A phenylalanine on a loop of the target was the most distinctive residue of the site, and the starting binder surrounded it with side chains from all three of its interface helices. The target was oxidized purine nucleoside triphosphate hydrolase from Albugo, and the binder was a 78-residue minibinder.

Target sequence: MRILDSKWRNVPQRVFTLAILTREGICKEVLLGMKKRGFGRGKWNGFGGKVEVSDVSIVAAAAREVYEETMIQVNEEDLLPHGTLYFTFEGSEGVMQMHVFATSKMRGEGVETEEMRPEWFEEKSIPYDEMWSDDRFWLPRVLCGECVDGHFHFACDEKTILYQNLRFFDRSENCSQ

Starting binder sequence: SLTEEERKAAAKVVMDNGPGGSMKEMPGQALKLDPEKEDIDSLEDVLKMAEKSSKKNEPATQRLIAKLRAELEKRRAQ

Modelled complex:
């Protein structure tokens, strides 16, 4: 099933990763990072970034970004794919293609740096109002184990979603194909 | 301040560039970029993105670069 309209499929795609790190305690928790300085500071996010030419695969880029941003080591085989999100913006060309991964298997602890402050949040305490406005529409279901394909079209204010299209599915449905 | 063309150029370079630490560097902030109101770290980030961009030689991108540099020089002189 196609998530992007044809007008966006022929526009340059910029490929990114997002890794959702979880752990079990009394309640499931998610590790988020606060960008402390520079352009785009002030929001909590999962860990990820642009897939570079030197990355051998998208999942390798995901593991690399987790380590670079947190000092936490994750094995590529433990980063479970949870689908793809596409972001487009009013007044801008191009598409952000974000591959979502999740894992509860990791080595090390998040290390605060001058750029980033990692913090664990209980699922019910996830600070959606201090995150990008799309996260509340997909993150809860990914935390429940579902996969997502979706498209969010943002206004230029980066808060207002002008339209969105989401499809949730079980990993077995996607992997059998 | 930036013209509409220069703001669009900023959005293009933000969309095209790799991570600055955060994985969602959204171009919408670039579309409303006002160099006189941005902090120094943000100005430096956008300048670096523009200088690395494959579009760095486009006229609007060059004007963006010049205006970002001018604002940074002004603040460093203070």
């Amino acid at each position: 099933m196609r998530i992007l309209d044809s007008k966006w499929r022929n526009v340059p795609q910029r490929v990114f990763t997002l890794a959702i790190l979880t752990r079990e305690g009394i309640c499931k928790e998610v590790l988020l990072g606060m960008k402390k300085r520079g352009f785009g500071r002030g929001k909590w996010n999962g860990f990820g970034g642009k897939v570079e030419v030197s990355d051998v695969s998208i999942v390798a880029a995901a593991a690399r970004e987790v380590y670079e941003e947190t000092m936490i080591q994750v094995n590529e085989e433990d980063l479970l794919p949870h689908g793809t999100l596409y972001f487009t913006f009013e007044g801008s060309e191009g598409v952000m293609q974000m591959h979502v991964f999740a894992t509860s298997k990791m080595r090390g602890e998040g290390v605060e740096t001058e750029e980033m402050r990692p913090e664990w949040f209980e699922e019910k305490s996830i600070p959606y109002d201090e995150m990008w406005s799309d996260d509340r529409f997909w993150l809860p279901r990914v935390l429940c184990g579902e996969c997502v394909d979706g498209h969010f079209h943002f206004a230029c204010d980066e808060k207002t979603i002008l339209y969105q299209n989401l499809r949730f599915f079980d990993r077995s449905e996607n992997c059998s194909q | 301040s930036l013209t509409e063309e220069e703001r669009k150029a900023a959005a293009k370079v933000v969309m095209d560039n790799g991570p600055g630490g955060s994985m969602k560097e959204m171009p919408g902030q670039a579309l409303k970029l006002d160099p006189e109101k941005e902090d120094i770290d943000s100005l430096e980030d956008v300048l670096k993105m523009a200088e690395k961009s494959s579009k760095k030689n486009e006229p609007a991108t060059q004007r963006l670069i010049a205006k970002l540099r001018a604002e940074l020089e002004k603040r460093r002189a203070q």

All structures and outcomes were computational predictions, assessed at the binding interface rather than measured.

That phenylalanine, target F39, met binder V14, Q29, S42, D45 and V46. The binder's second helix also lay against target F87, F89 and W132, with K24 forming salt bridges to target D134 and D135. Each design introduced a pair of binder substitutions into the best design so far and was compared with it.

## Design 1: S22G and Q29G

S22G, in the loop before helix 2, and Q29G, within that helix, left the modelled interface about the same. Binder position 22 lost its hydrogen bond to target N45 and only grazed G48 and E69. G29 no longer lay against target F39 and E158, but kept its backbone hydrogen bond to E158. Both side chains appeared dispensable here, perhaps offset by new contacts from binder M26 and D45. The starting design was retained.

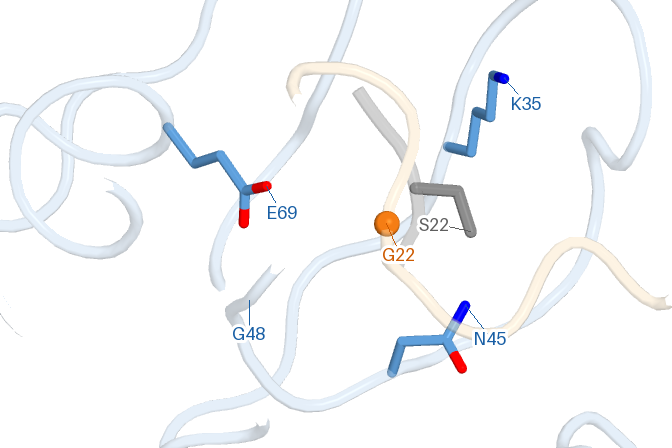
S22G is shown with the old side chain in gray, the new residue in orange and target K35, N45, G48 and E69 in blue. In every panel, a dashed line is a polar contact in that particular model; the text goes by what most predictions agree on, which may be fewer bonds.

## Design 2: G21D and P27E

With G21D in the loop and P27E in helix 2, the modelled interface deteriorated, and the binder could not be placed reliably. G21 had been at the edge of contact with target E69, while P27 had rested on target F89. A carboxylate near another acid or against an aromatic face could be unfavorable, but the two effects were not separated.

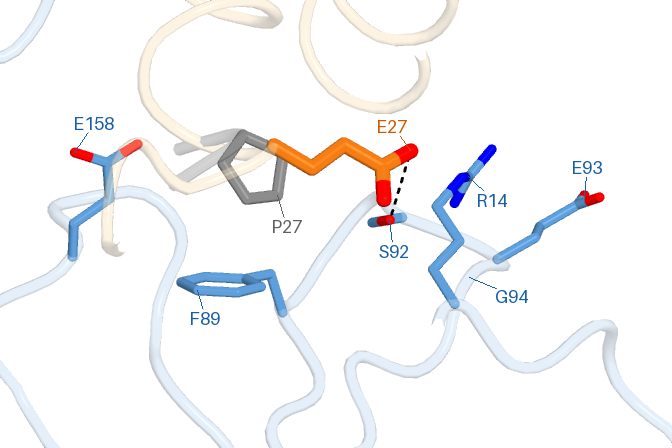
P27E is shown with target F89, S92, E93 and E158.

## Design 3: P19S and D45H

The modelled interface deteriorated when P19S in the loop was combined with D45H in helix 3. No dependable binding arrangement emerged. P19 had only brushed target G49 and K50, whereas D45 had lain against target F39 and hydrogen-bonded to its backbone. Losing that acceptor was a plausible cause, although a more flexible loop could also have contributed.

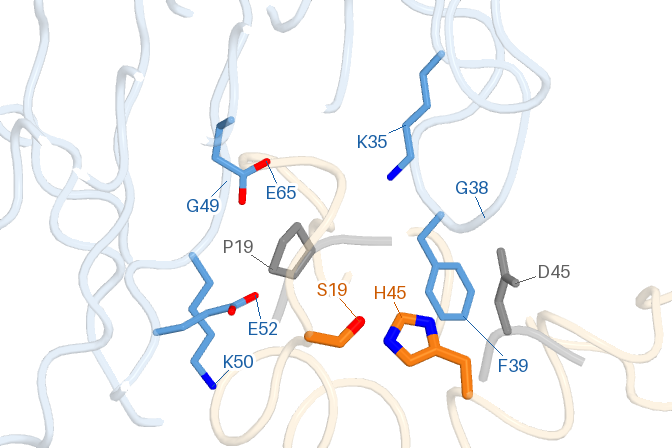
D45H and P19S are shown with target K35, G38, F39, G49 and K50.

## Design 4: G21Y and E25D

G21Y and E25D produced no clear change in the modelled interface, although the binder shifted. The tyrosine merely skimmed target N45, G46 and G48. In helix 2, the shorter D25 gave up the salt bridge to target K35 and settled against K43 and W132. Binder D45 took over the pairing with K35, but its packing against target F39 was lost, as was that of P27 against target F89. Gains and losses seemed to cancel, and neither substitution was kept.

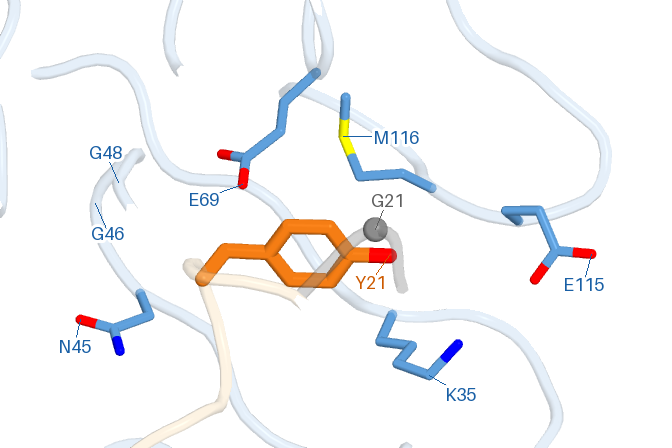
G21Y is shown near target N45, G46, G48 and E69, with the old binder superimposed on the new pose.

## Design 5: L31N and S42N

Combining L31N in helix 2 with S42N in helix 3 made the modelled interface deteriorate. The binder's position became uncertain. L31 had covered target G91, and S42 had fitted against target F39 while hydrogen-bonding to R41 and the G38 backbone. Asparagine may have been too polar for the first site or too large for the second.

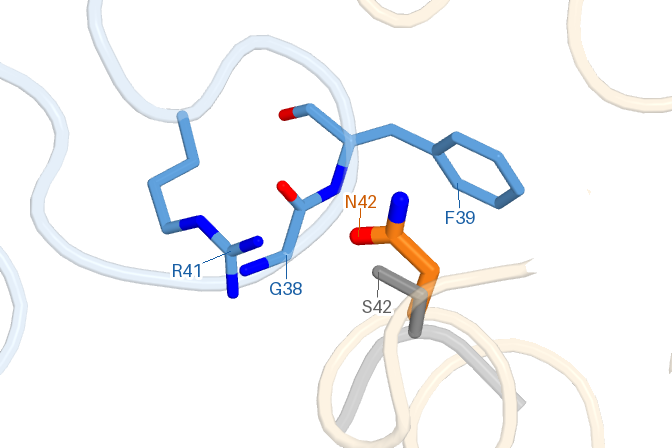
S42N is shown with target G38, F39 and R41.

## Design 6: S22A and Q29A

The modelled interface was essentially unchanged by S22A and Q29A. Binder position 22 exchanged its hydrogen bond to target N45 for contact with G33 and F47. A29 preserved both the packing against target F39 and E158 and the backbone hydrogen bond to E158. As in design 1, small residues sufficed at these positions but offered no advantage, so the starting design remained the best design so far.

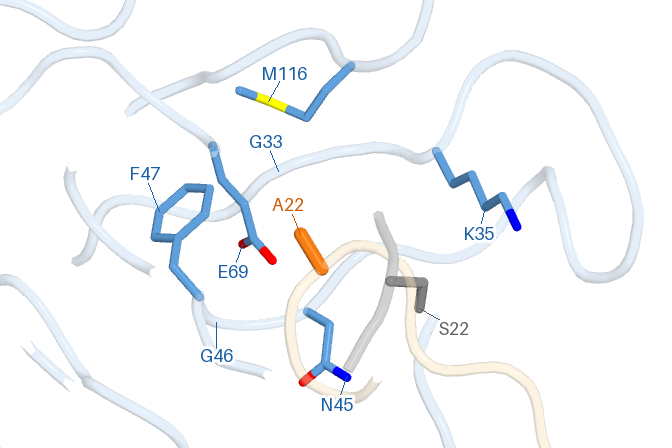
S22A is shown with target G33, N45 and F47.

## Design 7: P19V and M26V

P19V and M26V neither improved nor weakened the modelled interface appreciably. In the loop, V19 made no persistent contact with the target, where proline had made only marginal ones. In helix 2, the shorter V26 still reached target W132 but no longer E158. Neither the proline ring nor the length of methionine appeared essential, and the pair was not carried forward.

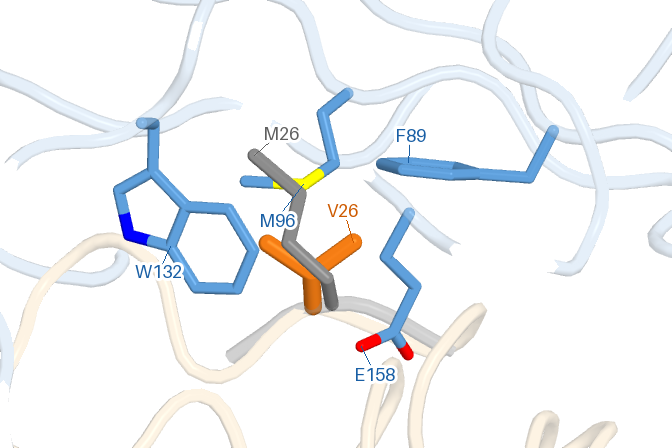
M26V is shown with target F89, M96, W132 and E158.

## Design 8: P19F and P27D

After P19F and P27D, the modelled interface deteriorated. The prediction yielded no trustworthy placement, so new contacts could not be assigned. As in design 2, an acid had replaced the proline resting on target F89, which suggested that this surface disfavored a negative charge. A bulky phenylalanine near target G49 and K50 remained an alternative explanation.

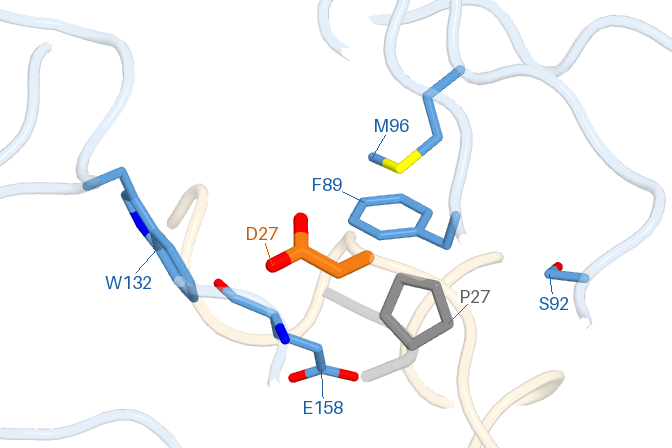
P27D is shown with target F89, M96, W132 and E158.

## Design 9: E25Q and G28A

E25Q and G28A, both in helix 2, improved the modelled interface. Binder E25 had formed a salt bridge with target K35. The neutral Q25 instead lay among target F89, W132 and F154, hydrogen-bonding to S133 and to the backbones of S133 and E158. Position 28 traded its backbone hydrogen bond to E158 for packing against target F89 and C156, while binder D45 paired with K35.

An amide probably suited the aromatic surroundings better than a charge, and alanine generally stabilizes a helix relative to glycine. Their separate contributions were unknown, and both were carried forward in the new best design so far.

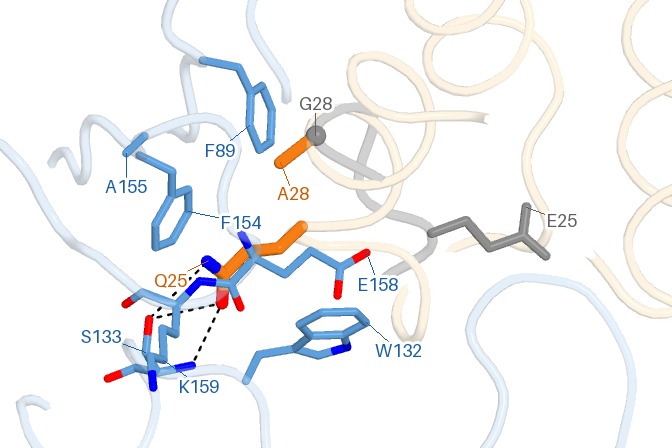
E25Q and G28A are shown near target F89, W132, S133, F154 and E158, with the old binder superimposed on the new pose.

## Design 10: L31P and V46F

The modelled interface deteriorated sharply with L31P and V46F, leaving no reliable model of the complex. Binder L31 had contacted target G91 and C156, and V46 had adjoined target F39. Proline, lacking a backbone NH, may have distorted helix 2, while phenylalanine in helix 3 may have crowded the space around F39.

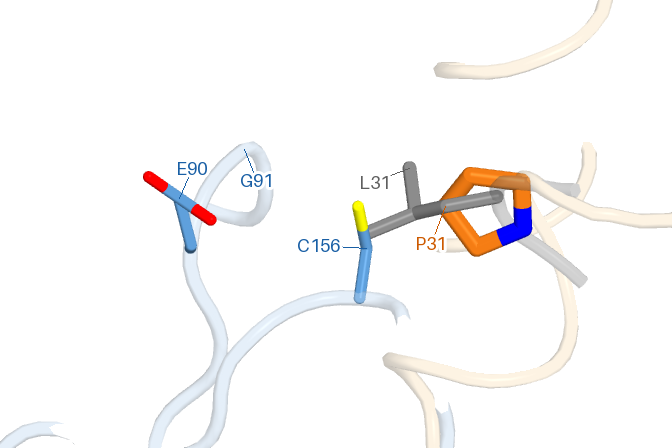
L31P is shown near target E90, G91 and C156, with the variant superimposed on the earlier design's pose.

## Design 11: D16E and K55M

D16E in helix 1 and K55M in a later loop left the modelled interface much as it had been. E16 kept the backbone hydrogen bond to target K50, but lay against target R14 without the former salt bridge. M55 removed a positive charge near R14 and made no lasting contact. Relief of that repulsion may have balanced the lost ion pair. Design 9 remained the best design so far.

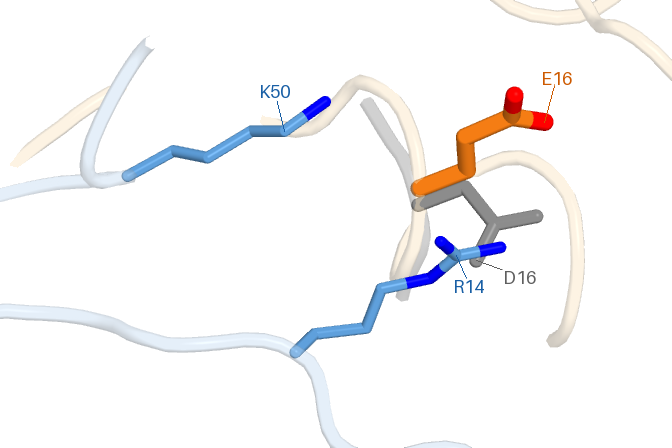
D16E is shown with target R14 and K50.

## Design 12: G21L and Q25F

When G21L was paired with Q25F, the modelled interface deteriorated. Binder G21 had formed a backbone hydrogen bond with target G48, whereas leucine lay against E69 and M116. F25 contacted target F87, F89, M96 and W132 but could not reproduce the glutamine's hydrogen bonds. Binder M15 and M23 also lost packing. The added hydrophobic bulk apparently did not compensate for these losses.

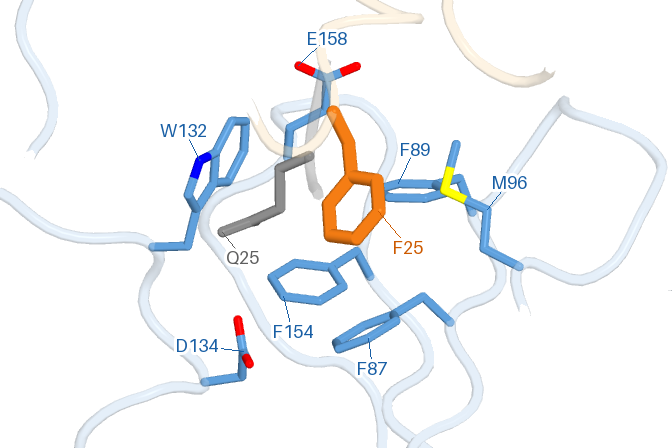
Q25F is shown with target F87, F89, M96 and W132.

## Design 13: D16E and S22E

D16E together with S22E caused the modelled interface to deteriorate. E16 behaved as in design 11. Binder position 22 exchanged a backbone hydrogen bond to target W132 for a salt bridge with K35, while Q25 lost its contact with target F89 and its hydrogen bond to E158. Because D16E had been tolerated alongside K55M, S22E was the likelier cause: its long, charged side chain may have disturbed the start of helix 2.

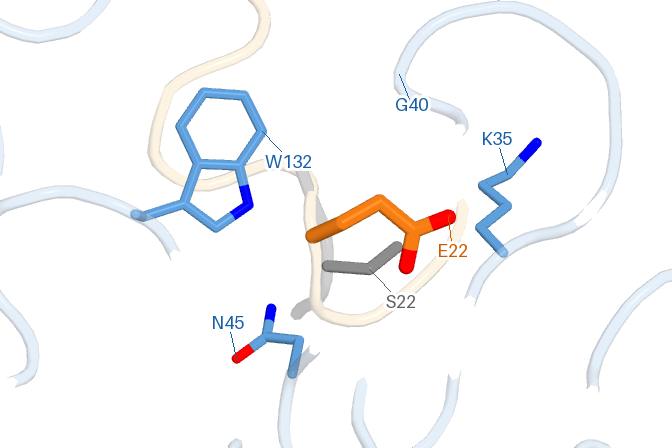
S22E is shown with target K35, G40, N45 and W132.

## Design 14: P27V and K32N

The modelled interface improved with P27V and K32N, both in helix 2. Valine kept the contact with target F89, though not that with M96. N32 hydrogen-bonded to the backbone of target C156, which lysine had simply rested against. Elsewhere, binder S22 gained a hydrogen bond to target G40, and Q25 moved away from F89 to lie against G40, K43 and W132.

Unlike the acids tried earlier, valine kept position 27 nonpolar, and it also restored a backbone NH. Either this or the new hydrogen bonds could have helped. Both substitutions were carried forward.

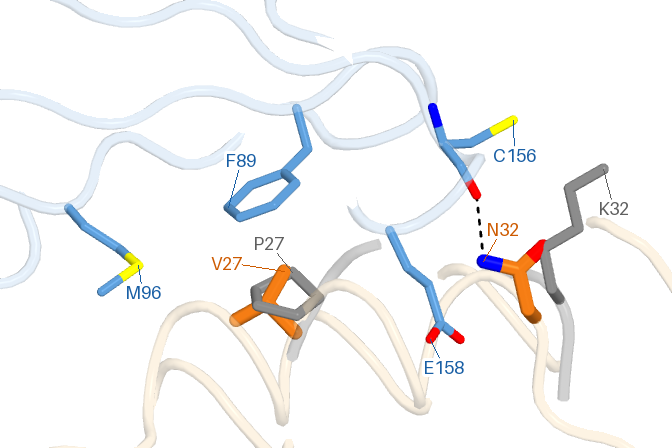
P27V and K32N are shown with target F89, M96, C156 and E158.

## Design 15: Q25M and Q29F

Q25M and Q29F led to a large deterioration of the modelled interface. M25 retained the glutamine's neighbors, target G40, K43 and W132. F29 still met target F39 but could not hydrogen-bond to the G40 backbone as Q29 had. Binder G21 and S22 also lost hydrogen bonds, and V14 lost contact with F39. Since glycine and alanine had been tolerated at position 29 in the starting design, crowding was a plausible cause, although Q25M could not be excluded.

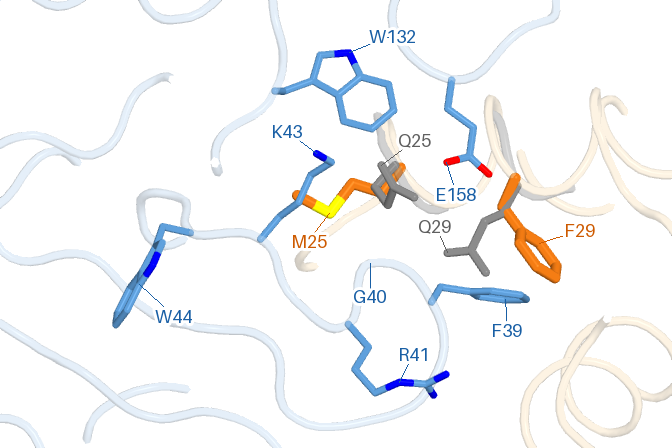
Q25M and Q29F are shown with target F39, G40, K43 and W132.

## Design 16: K12E and M23A

With K12E in helix 1 and M23A in helix 2, the modelled interface improved. Binder K12 had made no consistent contact, whereas E12 formed a salt bridge with target R14. A23 still touched target F16 and M96 despite its smaller size. Binder Q25 gained a hydrogen bond to the target G40 backbone, although G21 and K24 lost some contacts. Better charge matching and an easier fit were both plausible, and both substitutions were kept.

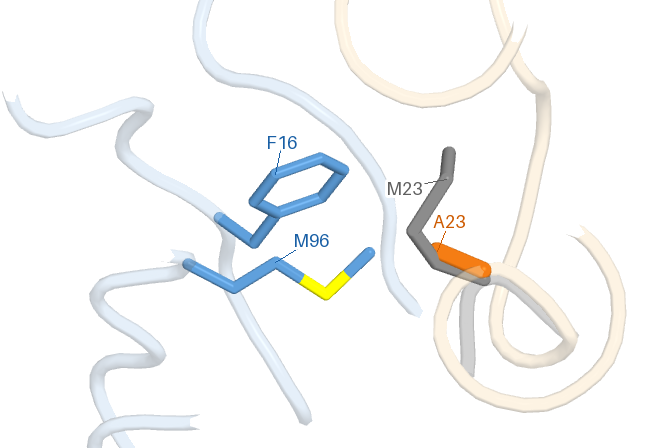
M23A is shown with target F16 and M96.

## What the predictions favored

Design 16 was the best overall, carrying K12E, M23A, E25Q, P27V, G28A and K32N. Its interface was confidently modelled and much improved over the start.

Final binder sequence: SLTEEERKAAAEVVMDNGPGGSAKQMVAQALNLDPEKEDIDSLEDVLKMAEKSSKKNEPATQRLIAKLRAELEKRRAQ

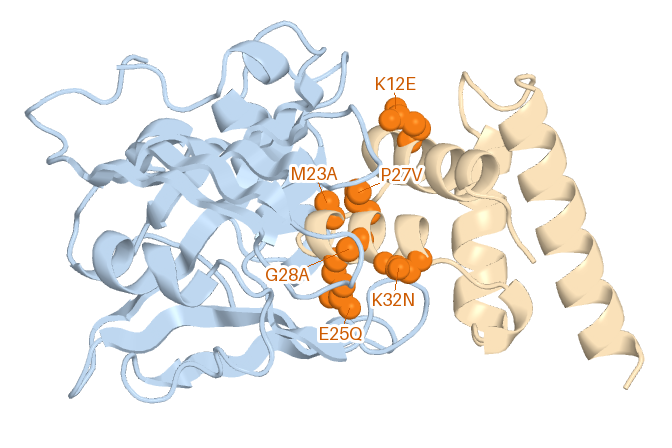
The final complex is shown with the target in pale blue, the binder in pale orange and the side chains that differ from the start as orange spheres.

The predictions favored enclosing target F39 with binder V14, M26, Q29, A30, S42, D45 and V46, with Q29, S42 and D45 also hydrogen-bonding to the backbone of its loop. Compact nonpolar residues suited the neighboring surfaces: A23 against target F16 and M96, and V27, A28 and L31 against target F89. Neutral amides at binder positions 25 and 32 supplied further hydrogen bonds to the target backbone.

Complementary charges completed the modelled interface. Binder E12 and D16 paired with target R14, and D16 also with K50. Binder D39, D41 and D45 paired with target R41, R37 and K35, respectively, and binder K24 with target D134 and D135.

With the caveat that every substitution was tested in a pair, the predictions favored avoiding acids at binder positions 22 and 27, large hydrophobic residues at 25, 29 and 46, asparagine or proline at 31, and replacement of S42 or D45 beside target F39.